Engineer: The target is the sulfur carrier protein ThiS from Bacillota: MIVNGKEKKQETPISLTEFLTREGYDGQRVAVEKNGEIIPRAKHPDIQLSDIDTLEIVHFVGGG

The starting antibody Fv, numbered sequentially along each chain, is: VH: QVQLVQSGAEVKKPGASVKVSCKASGYTFTDYYIHWVRQAPGQGLEWMGWIRTNNGETNYAQKVQGRVTMTADTSTSTAYMDLRSLRSDDTAVYYCARIGFGDPEAVWGQGTTVTVSS VL: DIVMTQTPLSLSVTPGQPASISCKSSQSLELIRGLYLLYWYLQKPGQPPQLLIYEASKRASGVPDRFSGSGSGTDFTLKISRVEAEDVGIYYCMQMLQTPLTFGQGTKVEIK

Predicted structure:
Amino acid sequence: MIVNGKEKKQETPISLTEFLTREGYDGQRVAVEKNGEIIPRAKHPDIQLSDIDTLEIVHFVGGG
Amino acid sequence: QVQLVQSGAEVKKPGASVKVSCKASGYTFTDYYIHWVRQAPGQGLEWMGWIRTNNGETNYAQKVQGRVTMTADTSTSTAYMDLRSLRSDDTAVYYCARIGFGDPEAVWGQGTTVTVSS
Amino acid sequence: DIVMTQTPLSLSVTPGQPASISCKSSQSLELIRGLYLLYWYLQKPGQPPQLLIYEASKRASGVPDRFSGSGSGTDFTLKISRVEAEDVGIYYCMQMLQTPLTFGQGTKVEIK
């Protein structure tokens, strides 16, 4: 898996919510783009990640 | 059906306070921020701030900083905006809104008219 | 604060003709490469604002395809391919990149 341009191995599927928590992010204070698409914050629990995914994660509070 | 329903119109004198309520239904209240936006008569839209409903964190526009308190009651799915030390230029329609980046839906309350006159 | 500037401020359109509204921001609205936090709202008379376009170019749920958004960086455009009577109102652009959230001055669209 590529996260912010760096390799991060993900041996088993994980939800985006679990991944963000494990990595120390507050899910409501970040923007996440998965494979070129923004994932709305309310949909983070519904998204599964695997080792082939590319994520861009930025700190972003903005308009929520 | 996602819906935000606001409290009724208010008439206030300068120096008073007003508290507007915004009751959410049809979605998980704690998953979204609530924004407050006002519109003076014949004028554009002015953002006042947001509240993060799951923990009570707020962010206020500088113009109203120190006079506004935004709160959320998760047990009733209701957000509140309390504006103190009212002035005549606080006369506006006050909206609550569920808006978020990446979301194809935005939901606005019907608006609450607040009139400040002596 | 990010200043949002709309032009024109008023637009009178013959029914069935196209309309175009410009919004310029005082700084780039890019969050992630190719993603711009620019939003278009329509406020019909006596109603709260309704979302038309999110992220510069994506139509909100239930919005007719005669509405389209385009642009990048600091320059954005809302187009209405054929204006209908129900499109009358004030159009606002808004940025969500940073607080305070800011709106353009609005563009009043009328039928002539």

Analyst: All structures and binding outcomes here are computed predictions, not assay measurements.

Engineer: What does VL I32D do to the starting design?

Analyst: It is predicted to diminish binding sharply. The isoleucine lies against target strand residues E33 and V58, while the mutant cannot be placed reliably. Aspartate probably gives up nonpolar packing and brings a negative charge near target E33. The start remains the reference.

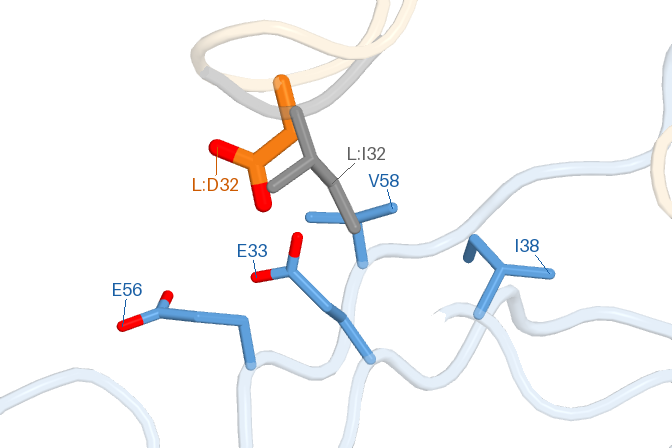
VL I32D overlaid on the earlier pose, with the old side chain gray, the new one orange, and target E33, I38, E56 and V58 blue. Dashes in these pictures mark polar contacts in a single prediction; the text follows the consensus of the predictions, so the two can differ.

Engineer: What about VH N54L with VL L97I and Q98H?

Analyst: Predicted binding is essentially unchanged, so the reference stays. Before and after, VH 54 only grazes target Q28, and VL 97 brushes target F60 and G62. Histidine at VL 98 loses a faint contact with target G62. These positions seem peripheral.

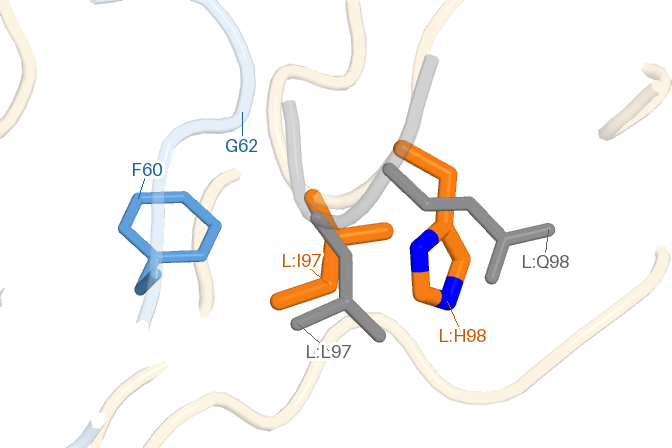
VL L97I and Q98H beside target F60 and G62.

Engineer: How does VH Y33N fare?

Analyst: It is predicted to bind far better and becomes the reference. Tyrosine rests against target Q28 and G64 and hydrogen-bonds to the Q28 backbone. Asparagine instead bonds to the backbone of G64, the target's last residue. VH R52 picks up a bond to the target Q28 backbone but loses its salt bridge to target D26. A small polar side chain may suit the end of this glycine tail better than a ring.

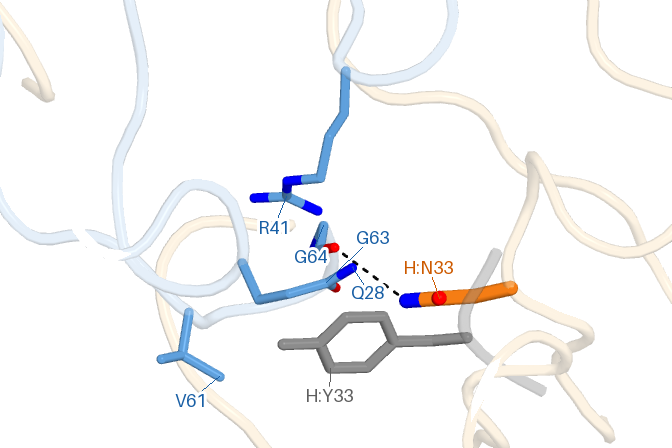
VH Y33N with target Q28, R41, V61, G63 and G64.

Engineer: And VH D31T and G102A with VL E55L?

Analyst: That mutant is predicted to bind much worse. VH 31 leaves target A42, VH A102 settles against target I38, and VL 55 still only skims that residue. Hydrogen bonds from VH N33 to target G64 and from VH R52 to target Q28 disappear. Those losses may matter, but no single edit can be blamed.

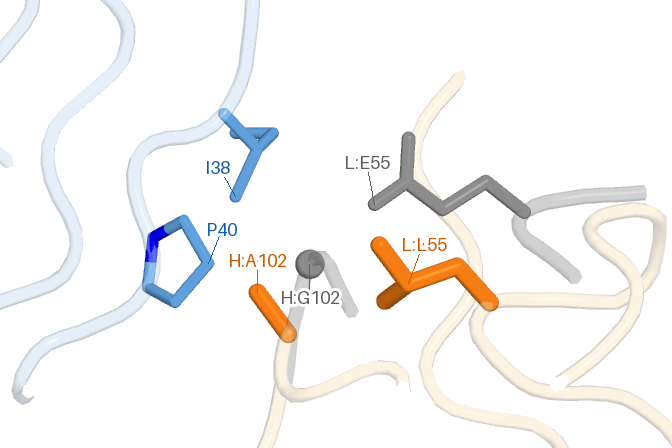
VH G102A and VL E55L near target I38 and P40.

Engineer: What happens with VL M96L?

Analyst: The edit is predicted to diminish binding. Both residues touch target G63 and share a backbone hydrogen bond with it, so the local contacts don't explain the drop. VH N33 loses its bond to target G64, perhaps because branched leucine seats the tail differently.

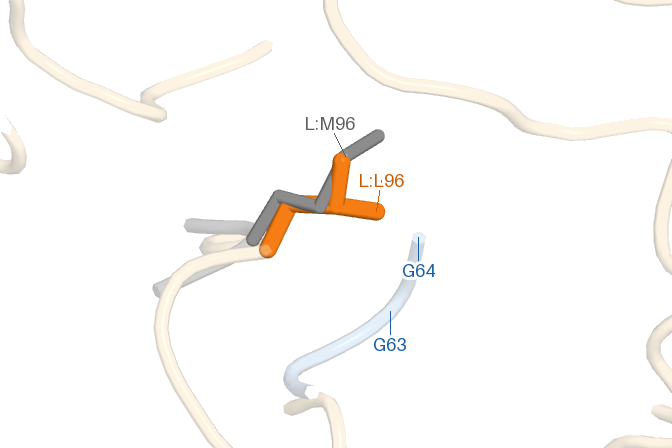
VL M96L beside target G63 and G64.

Engineer: Suppose VH N33Y and G102L are combined with VL M96F.

Analyst: Together they are predicted to diminish binding greatly, and no dependable pose emerges. VH 33 returns to the less favored tyrosine, and leucine might crowd VH 102, where glycine sits near target I38 and P40. The effect of VL F96 cannot be separated out.

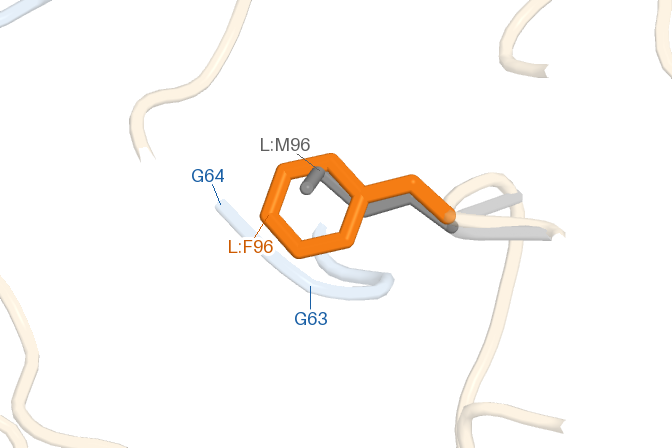
VL M96F overlaid on the earlier pose, with target G63 and G64.

Engineer: What does VL E55W give?

Analyst: It is predicted to bind far worse. Glutamate hardly reaches target I38, whereas tryptophan packs against it, and VL I32 loses contact with target E56. The contacts don't account for so large a drop, though the bulky ring may disturb neighboring loops.

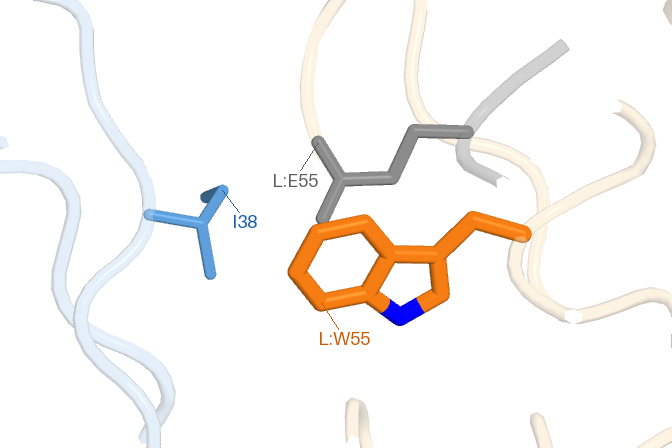
VL E55W next to target I38.

Engineer: How about VH Y32F, N33G and N54L together?

Analyst: This mutant is predicted to bind much worse, and its placement is uncertain. In the reference, VH Y32 leans on target A42 and VH N33 bonds to target G64. Glycine removes that bonding side chain, a plausible cause since VH N54L appears tolerated in an earlier combination, but the lost tyrosine hydroxyl could also contribute.

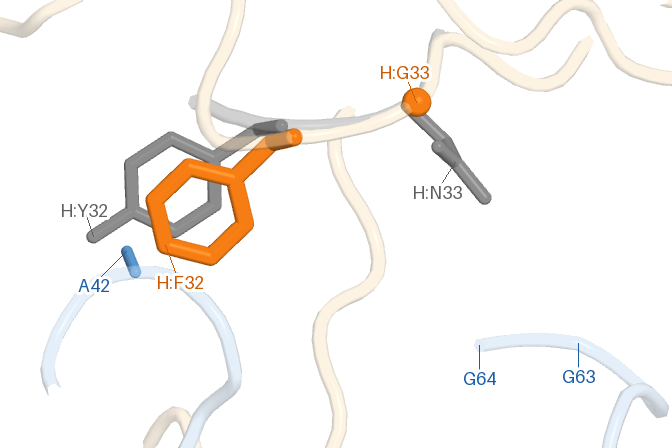
VH Y32F and N33G overlaid on the earlier pose, with target A42, G63 and G64.

Engineer: What is the effect of VH F101N?

Analyst: It is predicted to diminish binding. Phenylalanine covers target A31, I38, F60 and G64. Asparagine keeps target F60 and bonds to the backbones of target Q28 and G64, but leaves target A31 and I38. The pose shifts, and VH D31 and Y32 come off target A42. New hydrogen bonds apparently don't repay uncovering this hydrophobic patch.

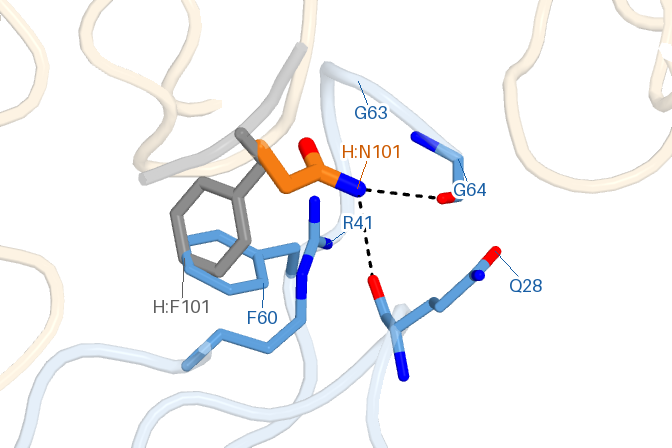
VH F101N with target Q28, R41, F60, G63 and G64, the old binder overlaid on the new pose.

Engineer: And VH N33F and D103E with VL M96L?

Analyst: The combination is predicted to bind far worse. VH F33 touches target G64 without the hydrogen bond, VH 103 loses its faint contact with target P40, and VL 96 keeps its hold on target G63. VH H35 also loses its bond to target G63. Poorer bonding to the tail is a likely cause, and VL M96L is already unfavorable alone.

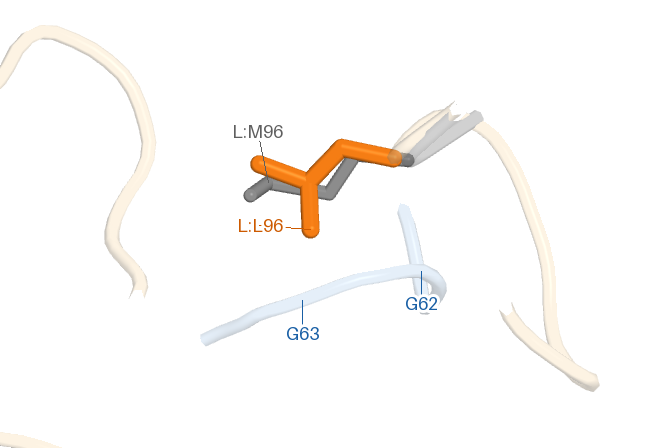
VL M96L with target G62 and G63, the old binder overlaid on the new pose.

Engineer: What about VH D103E by itself?

Analyst: It is predicted to boost binding and joins VH Y33N in the reference. Aspartate scarcely reaches target P40, while glutamate rests against it. The charge is the same, so the extra methylene probably supplies useful reach. The previous mutant's other edits seem to mask this benefit.

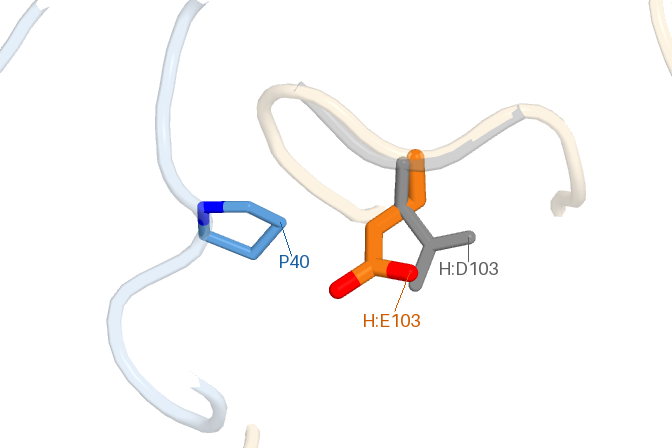
VH D103E beside target P40.

Engineer: How does VL L101N compare with that reference?

Analyst: It is predicted to bind worse. Leucine lies against target G63, while asparagine bonds to the backbone of target G62. VH N33 and W50 gain bonds to the tail, but VL M96 loses its backbone bond to target G63. Nonpolar support may position the tail better than added polar contacts do.

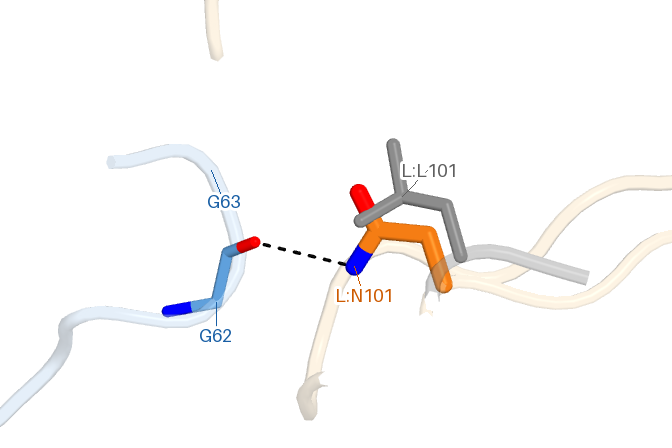
VL L101N with target G62 and G63.

Engineer: What comes of VH R52V?

Analyst: The edit is predicted to diminish binding steeply. Arginine lies along target Q28, bonding to its side chain and backbone and to the backbone of target G64. Valine only brushes target Q28, and the VH N33 bond to target G64 goes too. Arginine's reach and hydrogen bonds seem to outweigh any repulsion from nearby target R29 and R41.

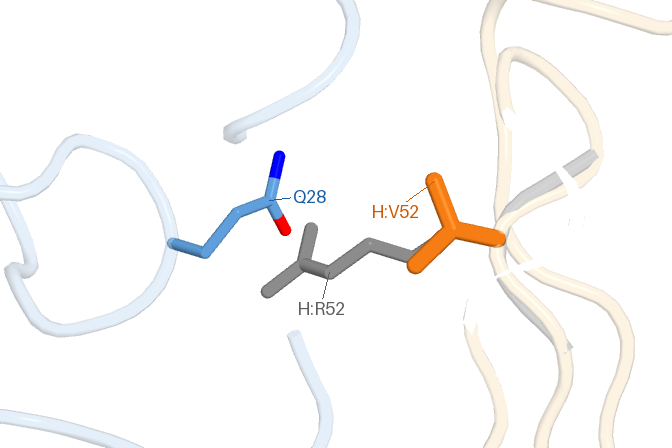
VH R52V with target Q28, the old binder overlaid on the new pose.

Engineer: What about VH F101L and P104G with VL M96F?

Analyst: This mutant is predicted to bind better, and all three edits enter the reference. VH L101 leaves target G64 but still covers target A31, I38 and F60. VL F96 keeps the backbone bond to target G63 and adds packing against target F60. VH 104 has no stable target contact either way, and the VH N33 bond moves from target G64 to G63. The new aromatic contact may help, but no mutant isolates it.

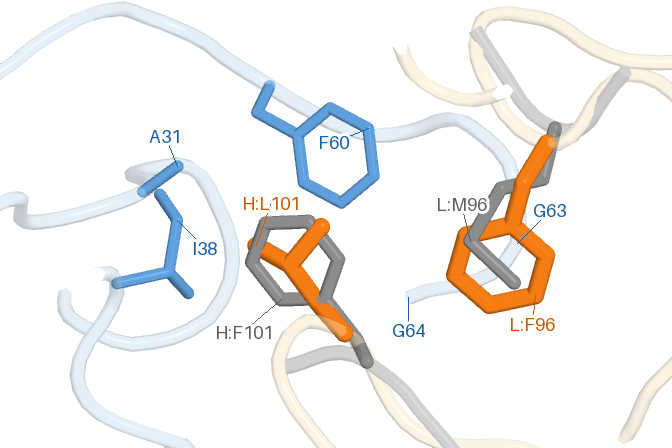
VH F101L and VL M96F with target A31, I38, F60, G63 and G64.

Engineer: And VL F96N?

Analyst: It is predicted to bind much worse. Asparagine still bonds to the backbone of target G63, but the packing against target F60 and G63 is gone. VH W50 also stops packing against target V61 and G63. This position appears to need nonpolar bulk as well as the hydrogen bond.

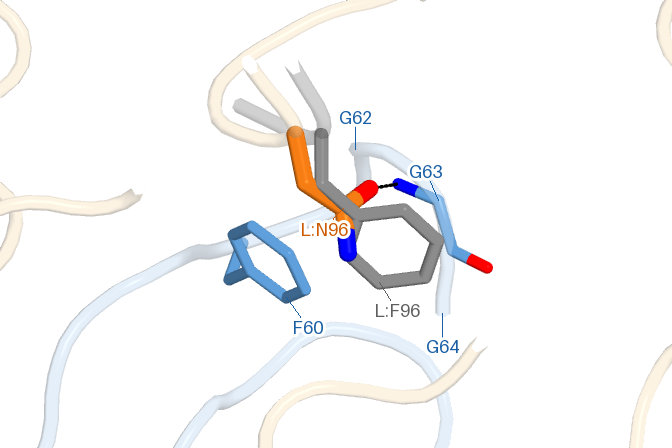
VL F96N near target F60, G62, G63 and G64.

Engineer: What does VH L101I do?

Analyst: Predicted binding stays about level, and the reference keeps leucine. Isoleucine retains target I38 and F60, trading target A31 for contact and a backbone bond with target G64. Either aliphatic shape seems acceptable.

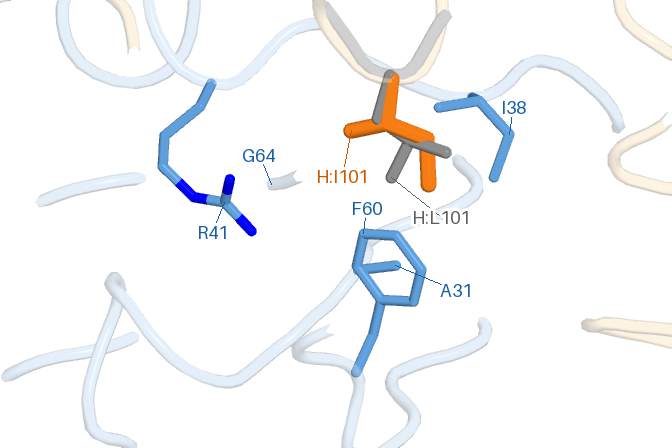
VH L101I with target A31, I38, R41, F60 and G64.

Engineer: Which design ranks highest overall?

Analyst: The one carrying VH Y33N, F101L, D103E and P104G with VL M96F. It is predicted to bind far better than the start, with a confidently modelled interface. Its sequence is: VH: QVQLVQSGAEVKKPGASVKVSCKASGYTFTDYNIHWVRQAPGQGLEWMGWIRTNNGETNYAQKVQGRVTMTADTSTSTAYMDLRSLRSDDTAVYYCARIGLGEGEAVWGQGTTVTVSS VL: DIVMTQTPLSLSVTPGQPASISCKSSQSLELIRGLYLLYWYLQKPGQPPQLLIYEASKRASGVPDRFSGSGSGTDFTLKISRVEAEDVGIYYCMQFLQTPLTFGQGTKVEIK

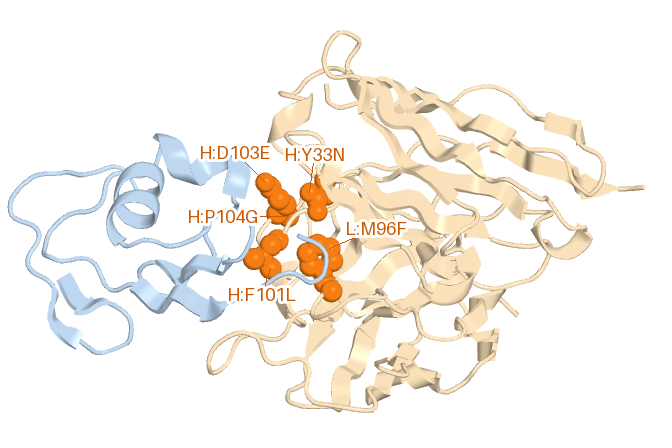
The final complex, with the target pale blue, the binder pale orange, and side chains that differ from the start as orange spheres.

Engineer: What does this target want from a binder?

Analyst: The predictions favor holding its glycine tail with both hydrogen bonds and nonpolar walls. VH N33, H35 and W50 bond to the tail's backbone, while VL F96 and L101 pack beside it. They also favor hydrophobic side chains at VH 101, over target A31, I38 and F60, and at VL 32, against target V58, with VL L31, L35 and L37 completing that cover. Long side chains suit the edges: arginine at VH 52 for target Q28, and glutamate at VH 103 for target P40.

The predictions disfavor aromatic rings at VH 33, a short nonpolar residue at VH 52, aspartate at VL 32, tryptophan at VL 55 and leucine at VL 96. They also weigh against trading packing for asparagine at VH 101, VL 96 or VL 101, even where it makes hydrogen bonds.